User: My target is a DUF433 domain-containing protein from Chloroflexota.

Target sequence: MSTVMLSKTTYQRLQRKAQKSARTPDQVADELLRQQLAPKHAYIEVVEKITGPQAMIKGTRIPVSIIIGYLRMGETPESLVENILPHLTLAQVYDALSYYHDHQDEVEQELMENTEEYGRAYLRKHLGEEGYLRVTGQAK

Starting minibinder: SKTQAEITAEDFGLPPDPRAYSILSRAYAAVEAGTEAGLKEYEQAEEELEQWLVDTGLESKAPLVSAWNIEMKAQLRRRMQ

Computed backbone of the complex, before any changes:
């Protein structure tokens, strides 16, 4: 484990940002520093969503995690551009791949949180089984 | 008797709001339709609900709504089969 010293003002800003997104100051600091120290990605922007920051292809609503998800299912960057996401260029897709390799922990967490298993578990935990069935149209 | 939108709003802890009910109703109709056009309509409703949460100061509900969107879109995609 490594440590750095932060000014009081900087730490307070970390605390406020962490509170707004249900993260710890350590998580926020690590994420921000990784983003700033990593190479720039011309076609990627990080958008502050109400569920937290999300890397997206600039000018679109397509997250990097979605690109990675398609590739894991066996698509290629070329097939994405030809058949699935024809408004994207190969440069954008390859830049998303590059972003992923510079920010793997961030994108992997997002991929995990977008699984059907995670979503169902979250709903059941917070609504109970009957609430889960009600909101998903499965209740009797 | 309550609509599905009203039930879901209550379960999510959202205040009774005609705009939220309208958005939720469109989301459920999109899933019912099970078409490519329905998926696009769902995505519009998803964006509108997120903005409504911001506009009403209910961002704390975003993780719950996000988990729900994953399940509802999964249902929609299965119906497209």
């Amino acid at each position: 484990m490594s440590t750095v010293m932060l000014s009081k003002t900087t730490y307070q800003r970390l605390q406020r940002k962490a509170q707004k997104s249900a993260r710890t100051p350590d998580q926020v600091a690590d994420e921000l520093l990784r983003q700033q120290l990593a190479p720039k990605h011309a076609y990627i922007e990080v958008v502050e969503k109400i569920t937290g920051p999300q890397a997206m292809i600039k000018g679109t609503r397509i997250p990097v995690s979605i690109i990675i998800g398609y590739l894991r299912m066996g698509e290629t960057p070329e097939s994405l551009v030809e058949n699935i996401l024809p408004h994207l260029t190969l440069a954008q897709v390859y830049d998303a791949l590059s972003y992923y390799h510079d920010h793997q922990d961030e994108v992997e967490q997002e991929l995990m949180e977008n699984t059907e298993e995670y979503g169902r578990a979250y709903l059941r935990k917070h609504l109970g089984e009957e609430g889960y069935l009600r909101v998903t149209g499965q209740a009797k | 008797s309550k609509t599905q939108a009203e039930i879901t709003a209550e379960d999510f802890g959202l205040p009774p709001d005609p705009r939220a009910y309208s958005i939720l109703s469109r989301a459920y109709a999109a899933v019912e339709a099970g078409t490519e056009a329905g998926l696009k309509e769902y995505e519009q409703a998803e964006e509108e609900l997120e903005q409504w949460l911001v506009d009403t100061g209910l961002e704390s509900k975003a993780p719950l709504v996000s988990a729900w969107n994953i399940e509802m879109k999964a249902q929609l995609r299965r119906r497209m089969q």

How does this design sit?

Expert: All structures and binding effects here are computed, not measured. The binder's first helix meets target Arg134 and Val135, and its third reaches target Lys49, Ile50 and Arg61. Its fourth runs from target Ile50 across Tyr122 to Glu116 and Thr136.

User: Binder Asp11 contacts target Arg134 and Val135, Pro63 meets target Tyr122, and Glu71 reaches target Arg120 and Thr136. Would p.Asp11Glu, p.Pro63Val and p.Glu71Ser hurt the grip?

Expert: No, predicted binding holds steady, and the start remains the current lead. Glu11 and Val63 keep those partners, with Glu11 adding target Gly131. Ser71 gives up the salt bridge to target Arg120, which seems dispensable in this combination.

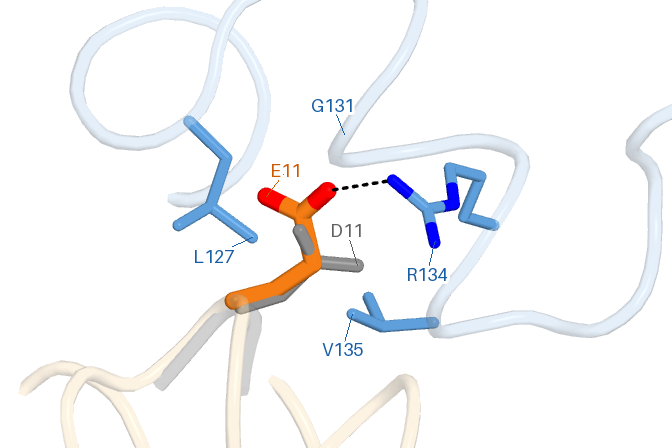
p.Asp11Glu beside target Arg134 and Val135, with the old side chain gray, the new orange and the target blue. Each close-up shows one of several predicted models, with close polar atoms joined by dashes; only those that persist from model to model count as bonds in the text.

User: Binder Met72 rests against target Thr136, and Ala74 against target Glu116. Do p.Met72Arg and p.Ala74Lys make a weaker binder?

Expert: Yes, weaker in the prediction. Arg72 hydrogen-bonds to target Thr136's backbone, but Lys74 approaches positively charged target Arg120, and binder Arg78 loses its salt bridge to target Glu116. Charge repulsion may contribute.

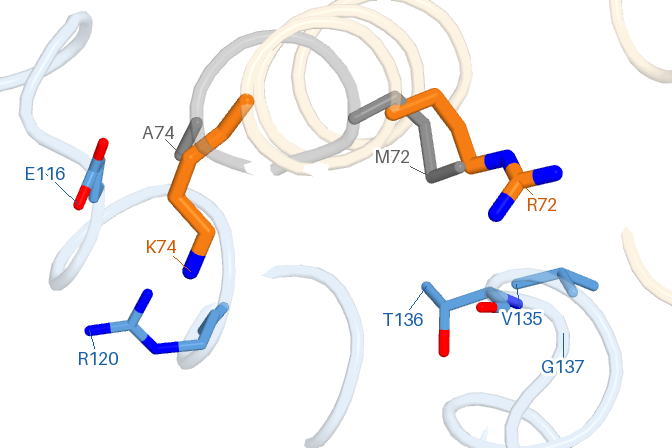
p.Met72Arg and p.Ala74Lys with target Glu116, Arg120 and Thr136.

User: Binder Glu36 has no stable contact, and Ser66 grazes target Thr51. Quick check on p.Glu36Ala with p.Ser66Lys: gain, loss, or wash?

Expert: A predicted gain, so both enter the current lead. Ala36 finds no partner, while Lys66 lies against target Thr51 and hydrogen-bonds to target Asn114. Lysine's reach plausibly helps, though neither mutation is tested alone.

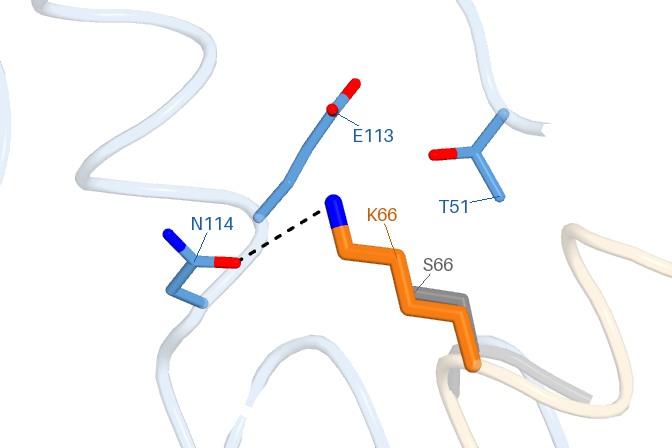
p.Ser66Lys with target Thr51 and Asn114.

User: Binder Glu50 touches target Ile50, while Ser1 and Lys40 lack partners. Would p.Ser1Gly, p.Lys40Arg and p.Glu50Tyr loosen the hold?

Expert: No, they are predicted to improve it, and all carry forward. Gly1 and Arg40 make no lasting contact, but Tyr50 covers target Ile50 and Thr51. A ring probably suits that largely nonpolar spot better than a carboxylate.

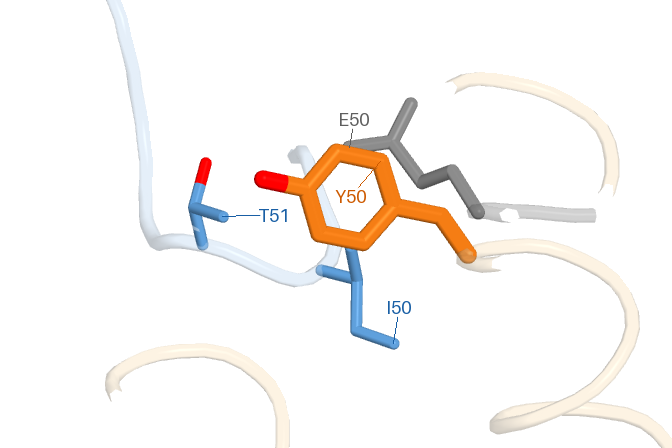
p.Glu50Tyr with target Ile50 and Thr51.

User: Binder Phe12 sits against target Leu127 and Val135, and Leu53 against target Ile50. Is the binder weaker with p.Phe12Tyr and p.Leu53Phe?

Expert: Yes, far weaker as modelled. Tyr12 loses target Val135, Phe53 only skims target Ile50, and binder Val54 loses that partner. These hydrophobic patches may have little room for larger groups.

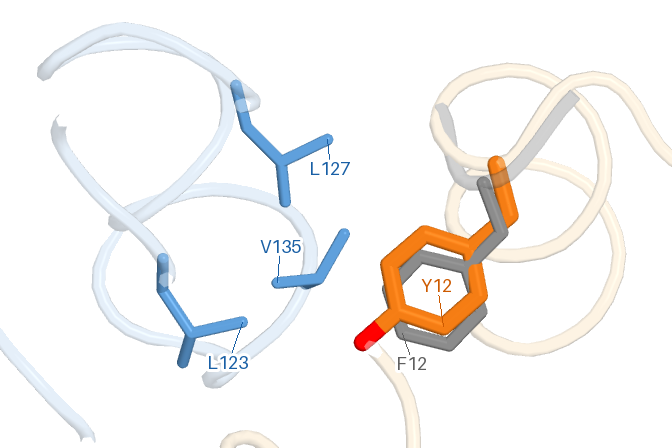
p.Phe12Tyr with target Leu127 and Val135.

User: Binder Glu47 pairs with target Arg61, Pro63 meets target Tyr122, and Ile70 meets target Asn114 and Glu116. For p.Glu47Trp, p.Pro63Val and p.Ile70Asn: gain, loss, or wash?

Expert: A large predicted loss. Val63 keeps its contact, but Trp47 finds none, and Asn70 merely brushes target Glu113 and Asn114. Losing both the salt bridge and isoleucine's packing may explain it.

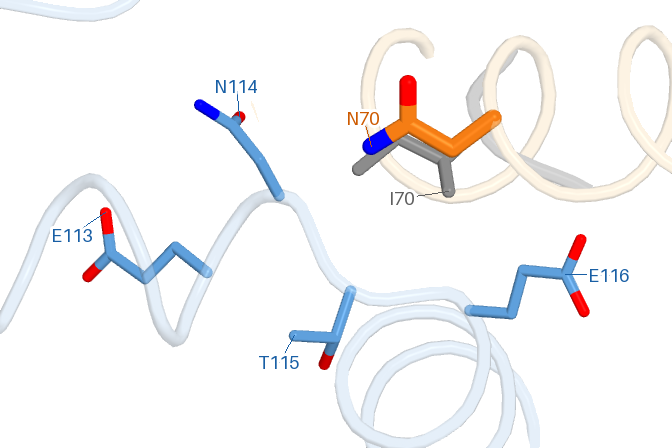
p.Ile70Asn with target Glu113, Asn114 and Glu116.

User: Binder Glu59 touches target Ile50, while Phe12 and Lys66 sit as described. Would p.Phe12Leu, p.Glu59Asp and p.Lys66Asp hurt binding?

Expert: Yes, computed binding falls sharply. Leu12 hardly reaches target Leu127, neither aspartate holds a contact, and binder Tyr50 loses target Thr51. The replacements are probably too short, and Asp66 may also be repelled by target Glu113.

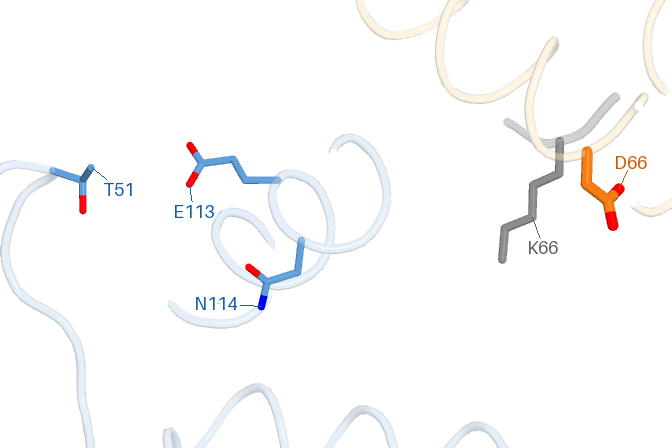
p.Lys66Asp with target Thr51, Glu113 and Asn114.

User: With binder Glu59 on target Ile50, and Lys66 on target Thr51 and Asn114, do p.Glu59Arg and p.Lys66Ile give a weaker binder?

Expert: Yes, much weaker by prediction. Arg59 grazes target Ile84, Ile66 meets target Tyr70, and binder Tyr50 leaves target Thr51. Such different partners suggest that the binder has shifted.

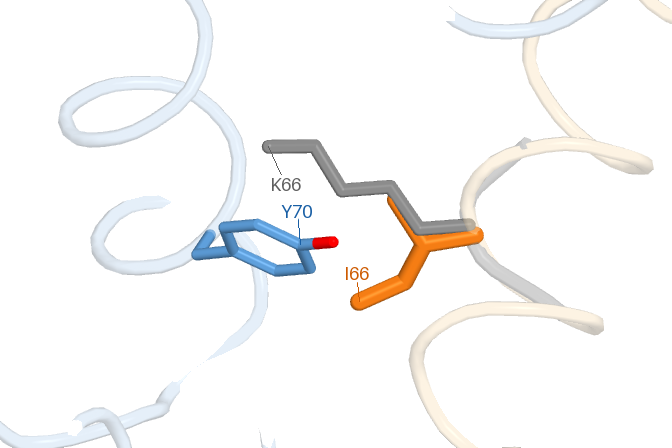
p.Lys66Ile with target Tyr70, the old binder overlaid on the new pose.

User: Binder Trp68 touches target Val135 and hydrogen-bonds to its backbone, while Pro63 and Lys66 sit as before. Are p.Pro63Tyr, p.Lys66Asn and p.Trp68Phe a gain, loss, or wash?

Expert: A predicted loss. Tyr63 adds target Ala22 and a hydrogen bond to target Thr51's backbone. However, Asn66 makes only glancing contacts, binder Tyr50 loses target Thr51, and Phe68 lacks tryptophan's hydrogen-bonding ring NH. Those costs seem to outweigh the additions.

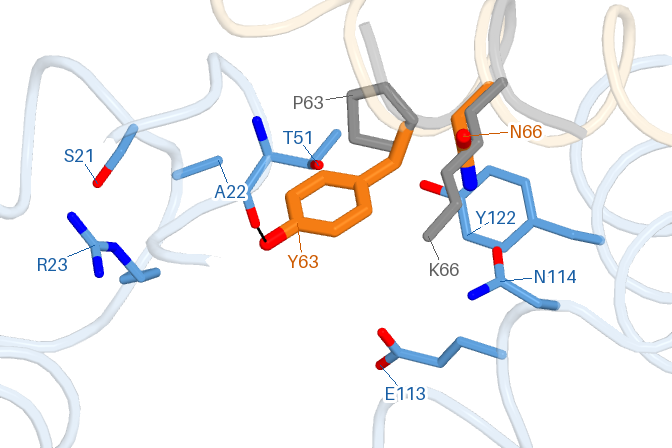
p.Pro63Tyr and p.Lys66Asn with target Ala22, Thr51, Asn114 and Tyr122.

User: Binder Glu47 and Arg78 form salt bridges with target Arg61 and Glu116, respectively. Would p.Glu47Gln and p.Arg78Tyr hurt the grip?

Expert: No, binding is expected to hold steady, so the current lead stays. Neither replacement keeps a stable contact. Perhaps these bridges contribute little because water competes for their charges.

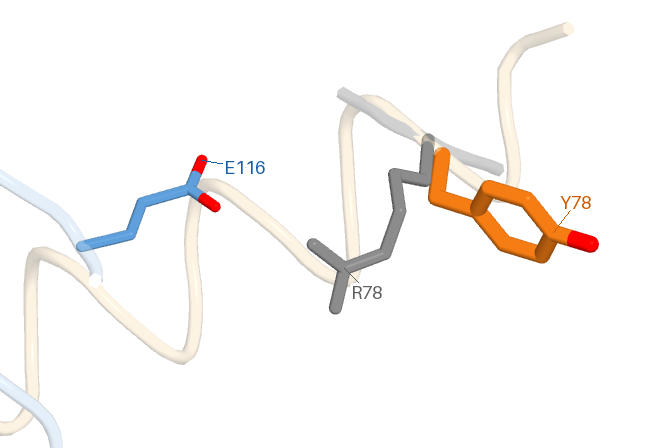
p.Arg78Tyr with target Glu116.

User: Binder Glu43 has no lasting partner. Can you tell me whether p.Glu43Phe makes a weaker binder?

Expert: Stronger, in fact, according to the prediction, and this becomes the current lead. Phe43 nestles against target Arg61, Ile62 and Ile66. Binder Ala36 gains target Ile84 and Pro86, and binder Leu39 gains target Leu85. The ring apparently seats the third helix on a hydrophobic surface, outweighing losses that include binder Lys66's hydrogen bond.

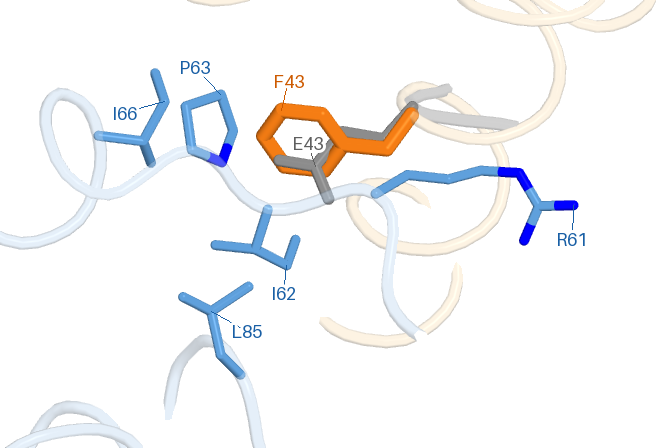
p.Glu43Phe with target Arg61, Ile62 and Ile66, the old binder overlaid on the new pose.

User: Binder Leu39 now touches target Leu85. Quick check on p.Leu39Ile: gain, loss, or wash?

Expert: A predicted wash, so Leu39 stays. Ile39 meets target Ile84 instead, and binder Phe43 adds target Pro63. This step looks like an even hydrophobic trade.

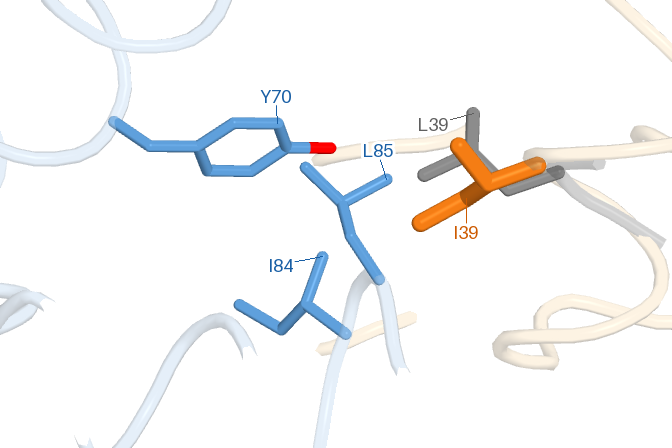
p.Leu39Ile with target Ile84 and Leu85.

User: Binder Asp11 pairs with target Arg134, and Glu47 with target Arg61. Would p.Asp11Glu and p.Glu47Arg loosen the hold?

Expert: Yes, modelled binding weakens. Glu11 keeps its bridge, but Arg47 has no partner, and binder Ala36 and Leu39 lose their contacts. Since earlier combinations tolerate Glu11 and neutral Gln47, repulsion between Arg47 and target Arg61 is a plausible cause.

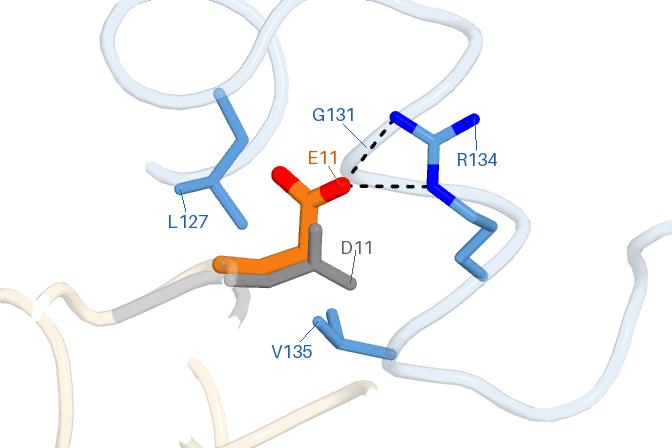
p.Asp11Glu with target Gly131, Arg134 and Val135.

User: Binder Arg77 lies against target Tyr70 and Met73 and pairs with target Glu116. Does p.Arg77Asn weaken the binder?

Expert: Not weaker, just about equivalent in the prediction, and Arg77 stays. Asn77 retains only target Tyr70, but adds a hydrogen bond to it that may compensate.

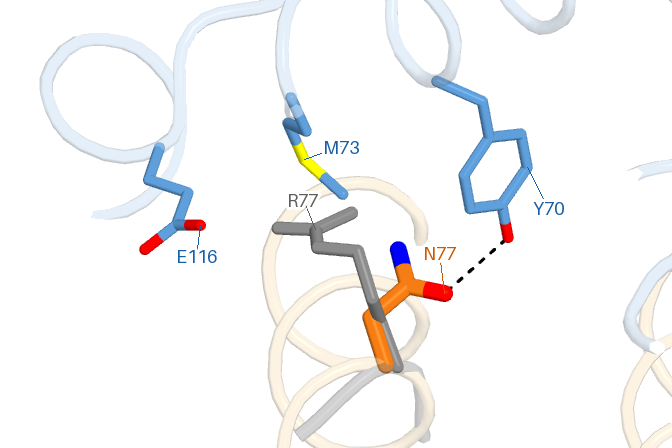
p.Arg77Asn with target Tyr70, Met73 and Glu116.

User: Binder Phe43 covers target Arg61, Ile62 and Ile66, and Lys66 touches target Thr51. For p.Phe43His with p.Lys66Ser: gain, loss, or wash?

Expert: A large computed loss. His43 holds no contact, Ser66 only brushes target Thr51, and binder Ala36 and Leu39 disengage. Histidine may be too polar and serine too short.

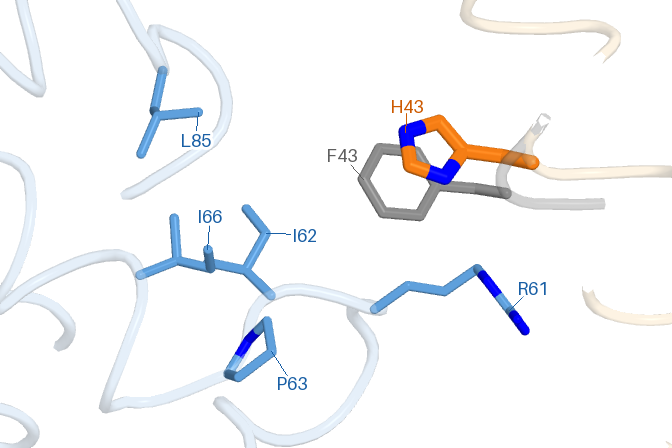
p.Phe43His with target Arg61, Ile62 and Ile66.

User: Binder Phe43 covers that same patch, Ile70 meets target Asn114 and Gly119, and Lys73 is unengaged. Would p.Phe43Val, p.Ile70Ser and p.Lys73Arg hurt binding?

Expert: Yes, predicted binding drops steeply. Val43 reaches only target Arg61, Ser70 loses target Gly119 but hydrogen-bonds to target Asn114's backbone, and Arg73 skims target Ile66 and Asn114. Salt bridges also rearrange. The new polar contacts probably cannot replace the lost hydrophobic bulk.

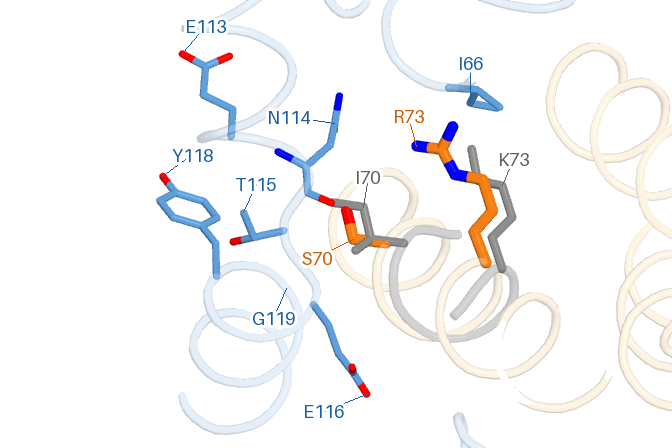
p.Ile70Ser and p.Lys73Arg with target Ile66, Asn114 and Gly119.

User: Binder Ala62 rests on target Ile50. Does p.Ala62Glu make a weaker binder?

Expert: Yes, far weaker as computed. Glu62 has no stable contact, and binder Ala36 and Leu39 lose theirs. A larger, charged group probably cannot fit beside target Ile50 and displaces the binder.

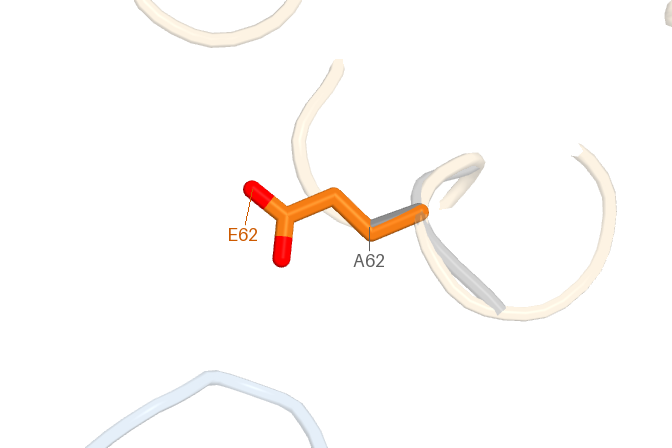
p.Ala62Glu, with the old binder overlaid on the new pose.

User: Which design comes out best?

Expert: The one carrying p.Ser1Gly, p.Glu36Ala, p.Lys40Arg, p.Glu43Phe, p.Glu50Tyr and p.Ser66Lys. It is predicted to bind far better than the start, with a confidently modelled interface.

Its sequence: GKTQAEITAEDFGLPPDPRAYSILSRAYAAVEAGTAAGLREYFQAEEELYQWLVDTGLESKAPLVKAWNIEMKAQLRRRMQ

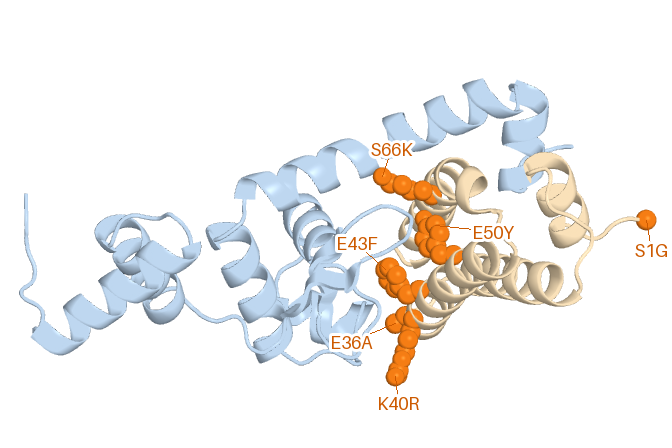
The final complex, with the target pale blue, the binder pale orange and the changed side chains as orange spheres.

User: What does this target want from a binder?

Expert: The predictions favor well-fitted hydrophobic contact. The clearest cases, each isolated by a single mutation, are binder Phe43, a nonpolar ring against target Arg61, Ile62 and Ile66, and small Ala62 beside target Ile50. Combined steps also support binder Tyr50's ring and Lys66's long chain at target Thr51, hydrophobic Ile70 at target Asn114, and aromatic Phe12 and Trp68 around target Val135.

Several salt bridges look negotiable. On the binder, the predictions disfavor glutamate at 62 and, less certainly, small or polar residues at 43 and 70, shorter ones at 66, extra bulk at 12 and 53, and positive charge at 47 or 74, near the target's arginines.